# Design review: a nanobody against a Mesorhizobium HNH endonuclease

Target sequence: MPDTGGRRKRGSEWKLSNAHEVRQLVRVQCGLCNVRRWYQPGDLKEIFGDIEAELVGSKMSCERCGKHEFMHVETQNPTARERQGIRVRRLAEIRVIRRVLWRDED

Starting nanobody: QVQLVESGGGLVQAEGSLRLSCLVSGDLFRTAVLGWYRQAPGKQREFVARIFHDGRTRYADSVRGRFTISKDNSKKTLYLQMGSLQPEDTAVYYCRLVSLEDYWGQGTQVTVSS

Structure prediction before any mutation:
Amino acid sequence: MPDTGGRRKRGSEWKLSNAHEVRQLVRVQCGLCNVRRWYQPGDLKEIFGDIEAELVGSKMSCERCGKHEFMHVETQNPTARERQGIRVRRLAEIRVIRRVLWRDED
Amino acid sequence: QVQLVESGGGLVQAEGSLRLSCLVSGDLFRTAVLGWYRQAPGKQREFVARIFHDGRTRYADSVRGRFTISKDNSKKTLYLQMGSLQPEDTAVYYCRLVSLEDYWGQGTQVTVSS
Repeated sequence: MPDTGGRRKRGSEWKLSNAHEVRQLVRVQCGLCNVRRWYQPGDLKEIFGDIEAELVGSKMSCERCGKHEFMHVETQNPTARERQGIRVRRLAEIRVIRRVLWRDED
Repeated sequence: QVQLVESGGGLVQAEGSLRLSCLVSGDLFRTAVLGWYRQAPGKQREFVARIFHDGRTRYADSVRGRFTISKDNSKKTLYLQMGSLQPEDTAVYYCRLVSLEDYWGQGTQVTVSS
């Protein structure tokens, strides 16, 4: 399994499950605002399904500008030294809300 | 609501060319990530090519150098130019629009004869 430590680019077919298996982190950064967040691939997979990792940005909005089209994604396996400066945002809870939709019978 | 309609598939001889089109309805075309996927009989659907809002492109290794993805924002149409086609490119080709939600076309058959 490829693991370069630190910054690494993977092919467009690289899925969240692939990143999870090799213990990568997912970095999502807004190209306009430079807001950056680090995620566990497994948490993202639970939210979005096992999509290609680089598509995660299309599913997220920047917390500063609200746009999703400028979100850049990288998968990396940071070294132990690099990890000291990284705070990973973890999935705490997914809430399911039931909403009732009515229709009249024909 | 977003709908994607593929066209341009068909039967072609090996080493031939085809251009696939995907007409997209709705407002998401300009800003979404657009792509092509394919599924051969008995195989899982696989990524072929992707184009981002800013024009960056990505290709599967198996098609790099032979296929070109492009789009025309004014026509809301995504294209896949396929060259040097081989029998292993035979598949149903699907267009995909990725935004907060995913949208898929119904697919168009490409058959490459030897």

The site on the HNH endonuclease centred on a helix carrying E54, L55, S58 and K59, flanked by loops bearing S12, E13, E52 and H68 through H72. In the starting design, binder R50, R58 and R96 formed salt bridges with the acidic patch of target E52 and E54. From the nanobody framework, Y37 hydrogen-bonded to target E52, and F47 lay against target S12 and E13. Binder V33 and V98 covered target L55, while CDR3 held target K59.

All binding outcomes and structures described here came from computation, and none was measured. Residues are numbered sequentially along each chain, not by an antibody scheme. Each candidate was made by mutating the current lead, initially the starting nanobody.

## The acidic patch and the helix face

Candidate 1 combined F52L, R58S and R96H. Binder F52 had rested on target E54, R58 had paired with that glutamate and touched target S12, and R96 had paired with target E52. The result was a predicted loss. No reliable pose emerged, but removing arginines from an acidic patch was a plausible cause, since neither serine nor a mostly neutral histidine replaces their charge.

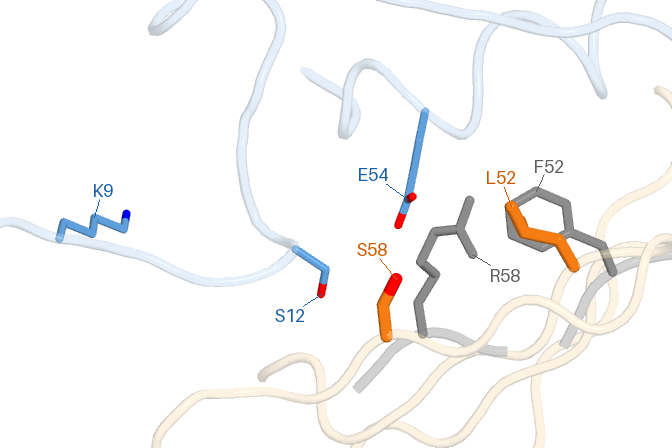
R58S and F52L near target K9, S12 and E54, with old side chains in gray, new ones in orange and target residues in blue. Throughout, dashed lines are the polar contacts of just the one model drawn; a bond that most other predictions lack is treated as absent in the text.

Candidate 2 carried T31S and V33T in CDR1, where T31 had grazed target E69 and V33 had leaned on target L55. Predicted binding was essentially unchanged, and the starting design remained the lead. S31 settled against target E69, and T33 hydrogen-bonded to target S58. Threonine is about the size of valine but bears a hydroxyl, so a nonpolar contact may have been traded for a polar one of similar worth.

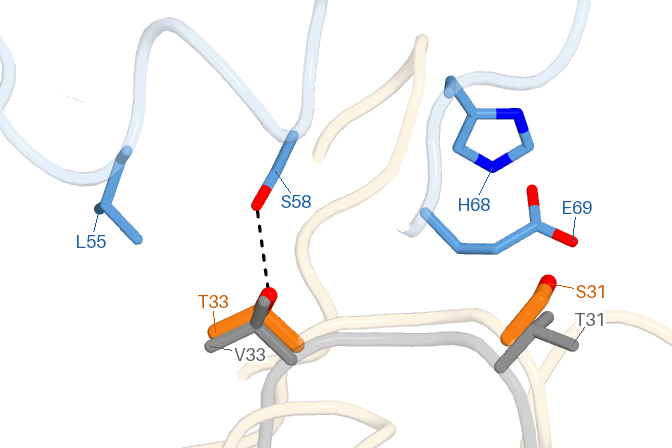
V33T and T31S beside target L55, S58, H68 and E69.

In candidate 3, F52N replaced the ring lying on target E54, and D102E lengthened the acid paired with target K59. A large predicted loss followed, and the nanobody could not be placed with confidence. Asparagine offers much less packing surface, and glutamate may have held its charge in the wrong place, but the effects were not separated.

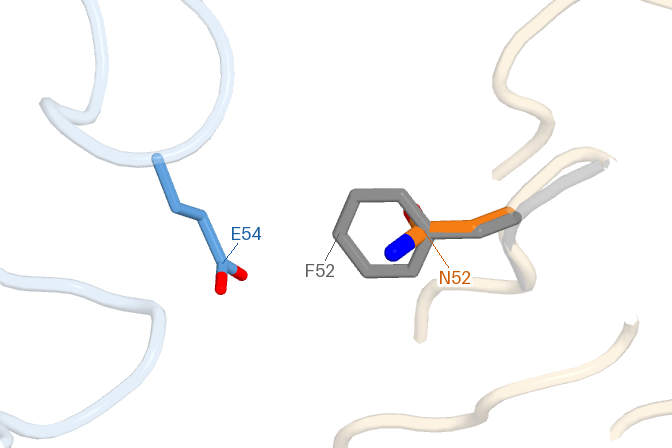
F52N near target E54, overlaid on the earlier design's pose.

Candidate 4 brought together F52Y, R96F and L100M. The original residues had, respectively, touched target E54, formed a salt bridge with target E52, and held target K59 through packing and a backbone hydrogen bond. This was a predicted loss. Y52 hydrogen-bonded to target E54, M100 lay against target K59 and H68, and binder D61 reached target G11. However, F96 found no steady partner, and hydrogen bonds from binder Y37 to target E52 and from binder R50 to the target S12 backbone disappeared. The weakened network around target E52 probably outweighed the additions.

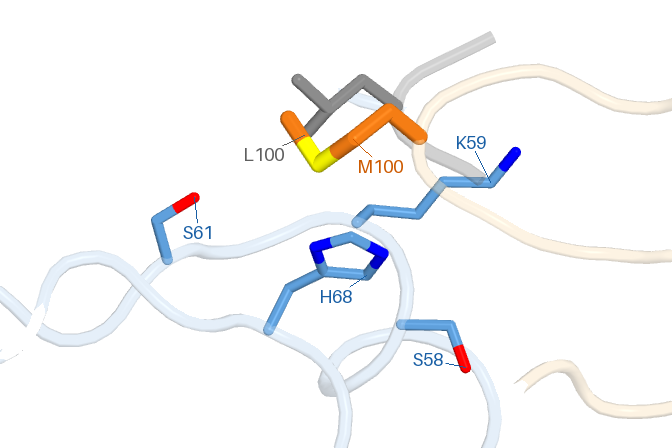
L100M among target S58, K59, S61 and H68.

Candidate 5 paired V33A, at the contact with target L55, with L100F, at the contact with target K59. It produced a predicted gain and became the current lead. A33 only brushed target L55 and S58, while F100 kept the backbone hydrogen bond to target K59. These contacts did not explain the gain, although a smaller residue at 33 may have eased the fit against the helix.

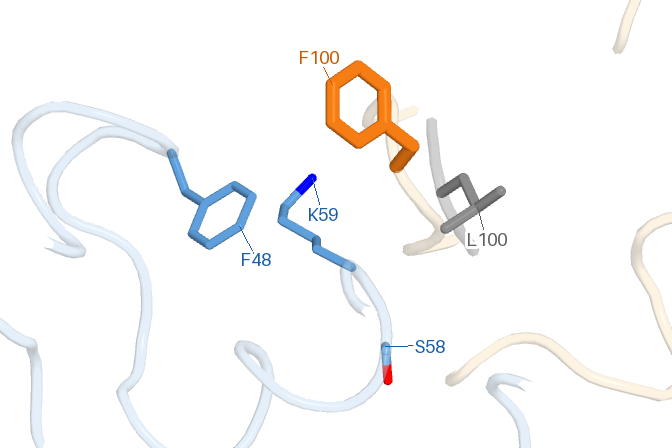
L100F with target F48, S58 and K59.

## Around target E54, L55 and K59

Candidate 6 added A33G and R50E to that lead. A33 had lightly touched target L55 and S58, whereas R50 had bridged target E52 and E54 and lain against E54 and L55. The predicted loss was large, with no dependable pose. A glutamate facing the acidic patch would be expected to repel it, and glycine may also have loosened CDR1.

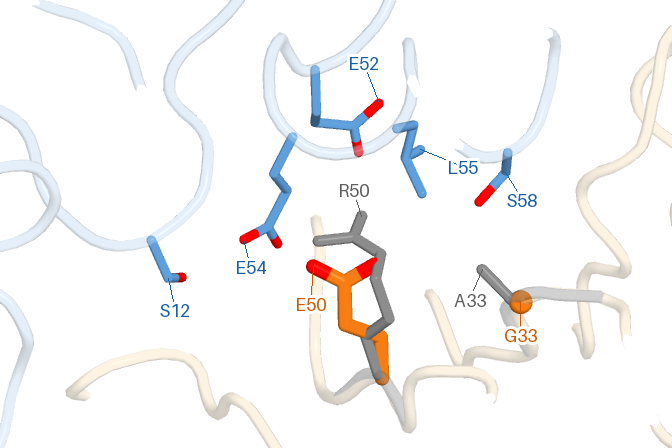
R50E and A33G overlaid on the earlier pose, near target S12, E52, E54, L55 and S58.

Candidate 7 changed the CDR2 arginines through R50W, R56K and R58Q. R50 had paired with target E52 and E54, R56 had skimmed target H72, and R58 had packed and paired with target E54. This too gave a large predicted loss. The binding mode was unresolved, but neither tryptophan nor glutamine can form a salt bridge, making those mutations likelier causes than the charge-preserving lysine.

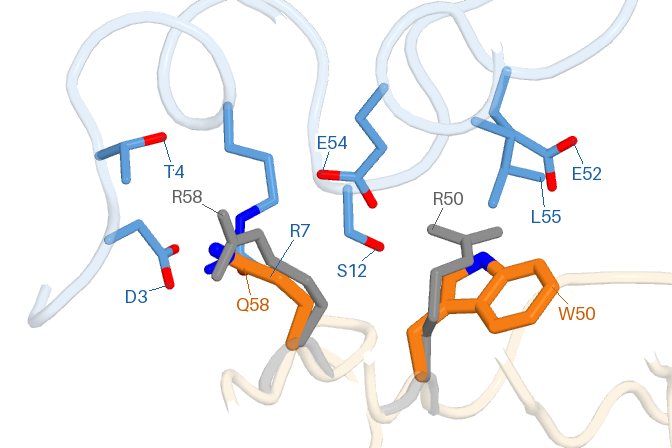
R50W and R58Q overlaid on the earlier pose, with target D3, T4, R7, S12, E52, E54 and L55.

F52R and V98S made up candidate 8. F52 had covered target E54, and V98 had sat against target L55 and K59. The prediction was a large loss, without a trustworthy pose. Extra positive charge near the acidic patch apparently could not compensate for giving up hydrophobic packing.

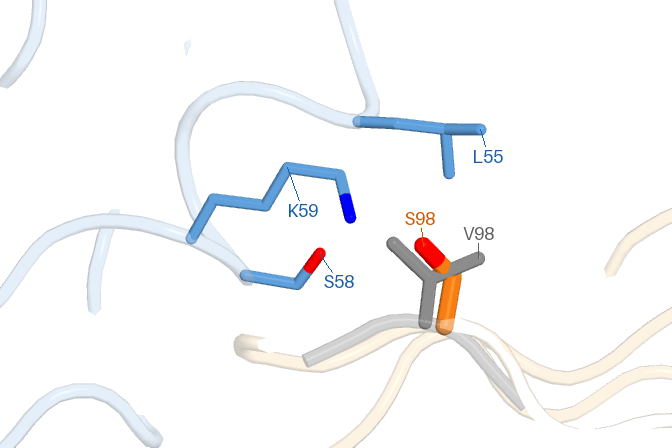
V98S beside target L55, S58 and K59.

Candidate 9 introduced H53K, V98I and F100D. H53 had lain on target E69 and F70, V98 had met target L55 and K59, and the F100 backbone had bonded to target K59. A large predicted loss resulted, and the placement was uncertain. Isoleucine may have crowded the helix, or the new charges may have suited their surroundings poorly.

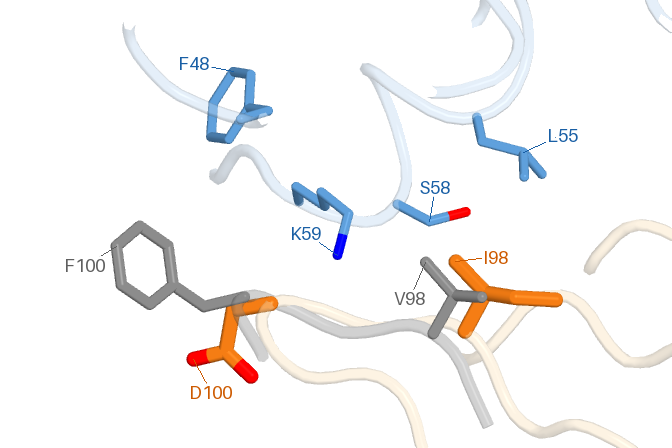
F100D and V98I near target F48, L55, S58 and K59.

Candidate 10 contained R30K, A33P and F52N. R30 had lacked a stable partner, A33 had grazed target L55 and S58, and F52 had rested on target E54. It suffered a large predicted loss and yielded no convincing complex. Proline could have distorted the end of CDR1, while asparagine again removed the aromatic surface at 52.

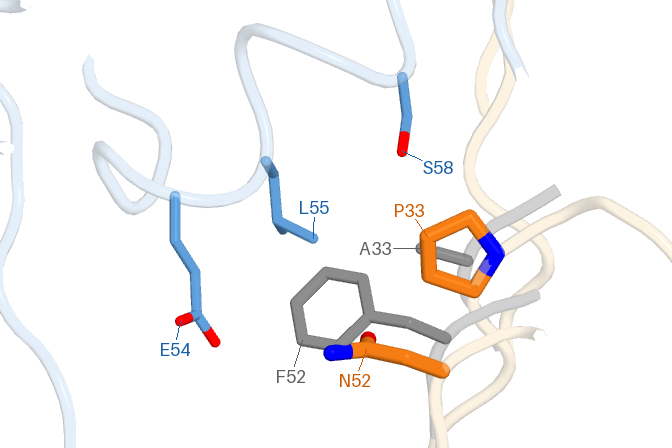
A33P and F52N with target E54, L55 and S58.

In candidate 11, R58M replaced an arginine paired with target E54, and S99V altered a residue whose backbone bonded to target K59. The outcome was a large predicted loss. With no reliable pose, the reasons remained inferences: methionine lacks the charge, and branched valine may have restricted the CDR3 backbone.

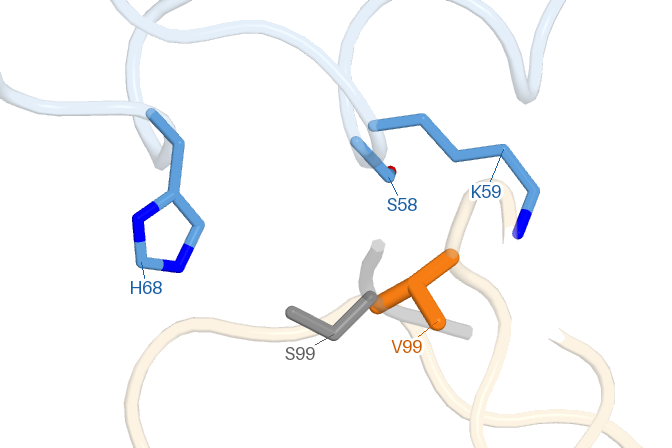
S99V overlaid on the earlier pose, near target S58, K59 and H68.

## The target's H68–H72 loop and the adjoining helix

Candidate 12 joined A33T, at the light contact with target L55 and S58, to H53L, at the contact with target E69 and F70. A predicted gain made it the current lead. T33 hydrogen-bonded to target S58, and L53 nestled against target H68 and E69. Binder T31 exchanged its contact with target E69 for a backbone hydrogen bond to target H68, and binder D54 met target F70. Leucine may have seated CDR1 and CDR2 better against this loop, though its contribution was not isolated.

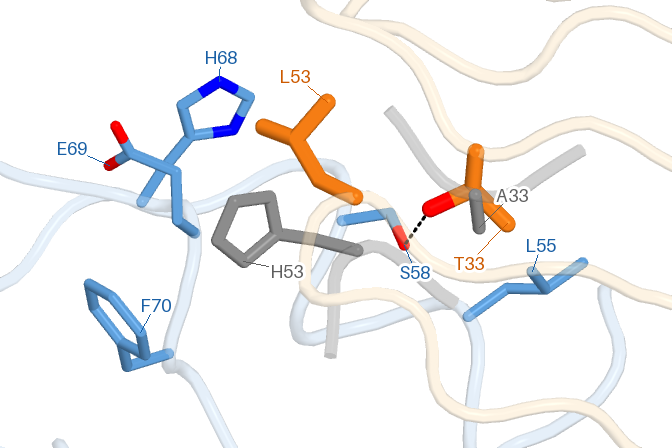
H53L and A33T among target L55, S58, H68, E69 and F70.

Candidate 13 applied F52P and D102S, changing the ring on target E54 and the acid paired with target K59. The predicted loss was large, and no clear pose remained. Serine could not preserve the salt bridge, and proline probably disturbed CDR2 as well as removing the ring.

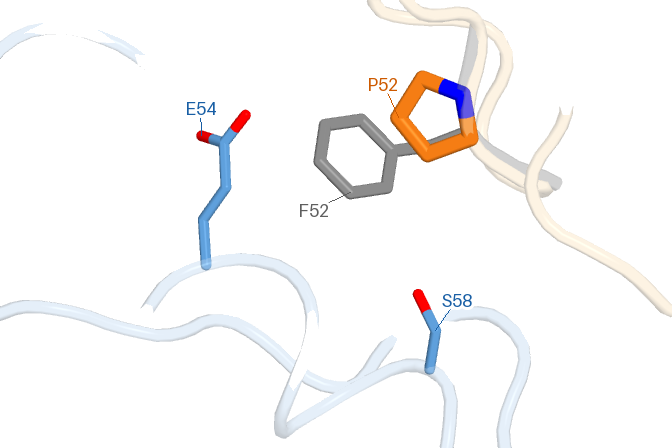
F52P overlaid on the earlier pose, beside target E54 and S58.

Candidate 14 combined R30L, S99G and F100R. R30 had made no lasting contact, while S99 and F100 had bonded to target K59 through their backbones. It delivered a predicted gain and took over as the current lead. L30 still had no steady partner, G99 retained the backbone bond, and R100 only brushed target K59. The contacts offered no clear explanation, although glycine may have let CDR3 turn with less strain.

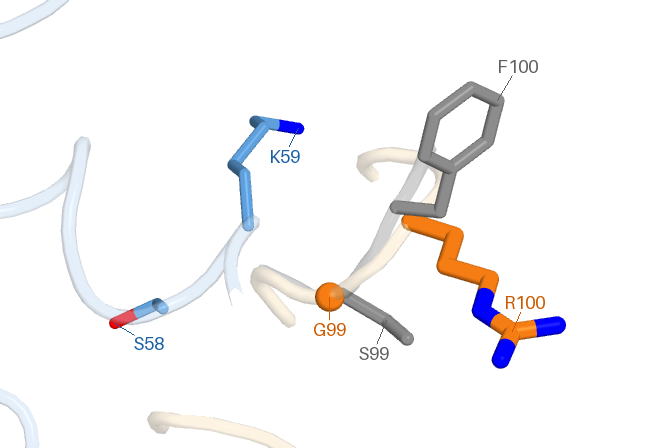
S99G and F100R near target S58 and K59.

Candidate 15 restored starting residues through L30R, L53H and G99S. L30 had lacked a partner, L53 had touched target H68 and E69, and the G99 backbone had bonded to target K59. A large predicted loss followed. R30 remained unengaged and S99 kept the backbone bond, but H53 returned to target E69 and F70. Binder T31, D54 and R56 lost their respective contacts with target H68, F70 and H72. This pointed to position 53 as an organiser of that edge, without ruling out the other mutations.

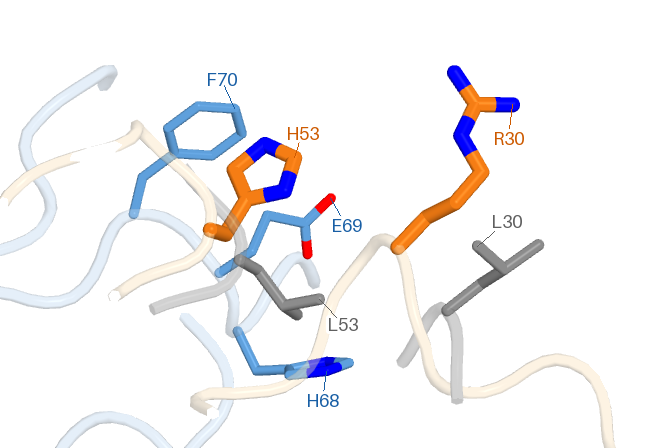
L53H and L30R with target H68, E69 and F70.

Candidate 16 carried D54M, R56S and V98T, at positions that had lain against target F70, H72 and L55, respectively. It showed a large predicted loss. M54 touched target E69 and F70, S56 had no steady contact, and T98 still met target L55. Losing the reach to target H72, or setting a hydroxyl against a leucine, may have cost more than methionine added.

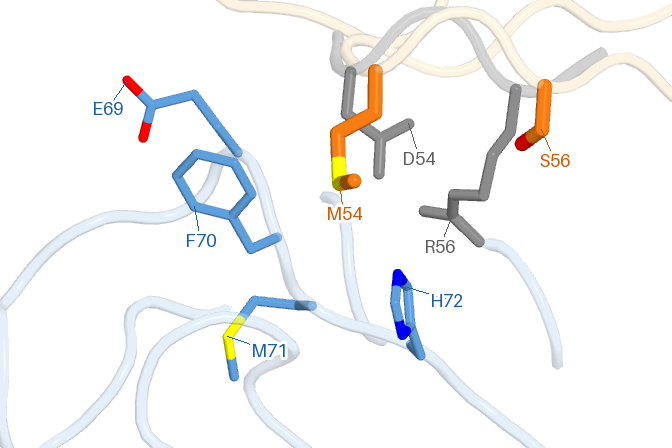
D54M and R56S beside target E69, F70, M71 and H72.

Candidate 17 comprised T31S, T33I and R56F. The T31 backbone had bonded to target H68, T33 had bonded to target S58, and R56 had leaned on target H72. The result was a large predicted loss, with a shifted pose. S31 kept its bond, I33 met target L55 instead of S58, and F56 found no stable partner. Binder R58 gained packing against target E54, but R50 lost its own packing there and its bond to target S12, and binder D54 left target F70. The bulkier isoleucine may have displaced the nanobody, with the loss of R56 possibly contributing.

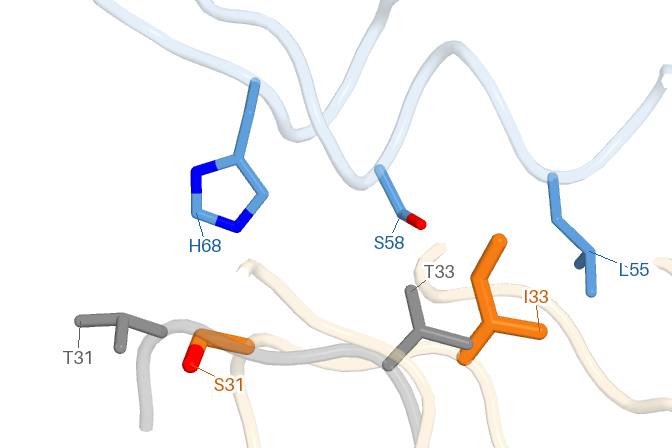
T33I and T31S near target L55, S58 and H68.

## The interface as a whole

Candidate 14 was the best design overall, a large predicted gain over the start with a confidently modelled interface. Its net mutations were R30L, V33T, H53L, S99G and L100R.

Final nanobody: QVQLVESGGGLVQAEGSLRLSCLVSGDLFLTATLGWYRQAPGKQREFVARIFLDGRTRYADSVRGRFTISKDNSKKTLYLQMGSLQPEDTAVYYCRLVGREDYWGQGTQVTVSS

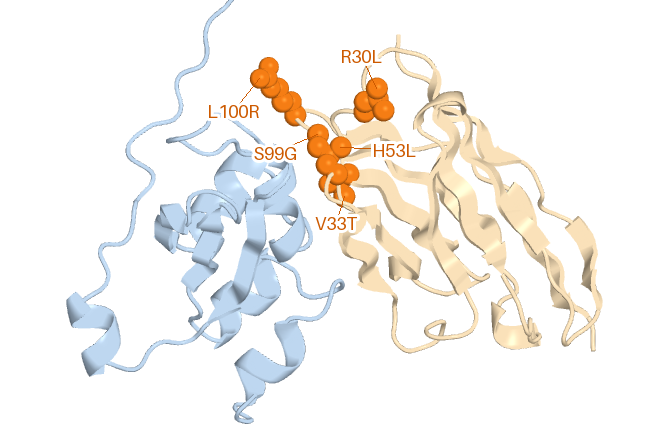
The final complex, with the target in pale blue, the binder in pale orange and side chains that differ from the start as orange spheres.

The predictions favored a binder that met target E52 and E54 with arginines at 50, 58 and 96, supported by Y37 and F52, with F47 against target S12. Along the helix, they favored V98 against target L55, a small residue at 33 such as threonine bonding to target S58, and D102 plus the backbone of G99 holding target K59. At the target's H68–H72 loop, the preferred arrangement was binder L53 accompanied by T31, D54 and R56. Binder positions 30 and 100 accommodated both hydrophobic and positively charged residues.

The predictions disfavored removing or reversing the positive charge facing the acidic patch, replacing binder F52, R56, V98 or D102, and placing glycine, proline or isoleucine at 33. Because every candidate carried several mutations, these preferences applied to combinations, and the weight of any single residue remained an inference.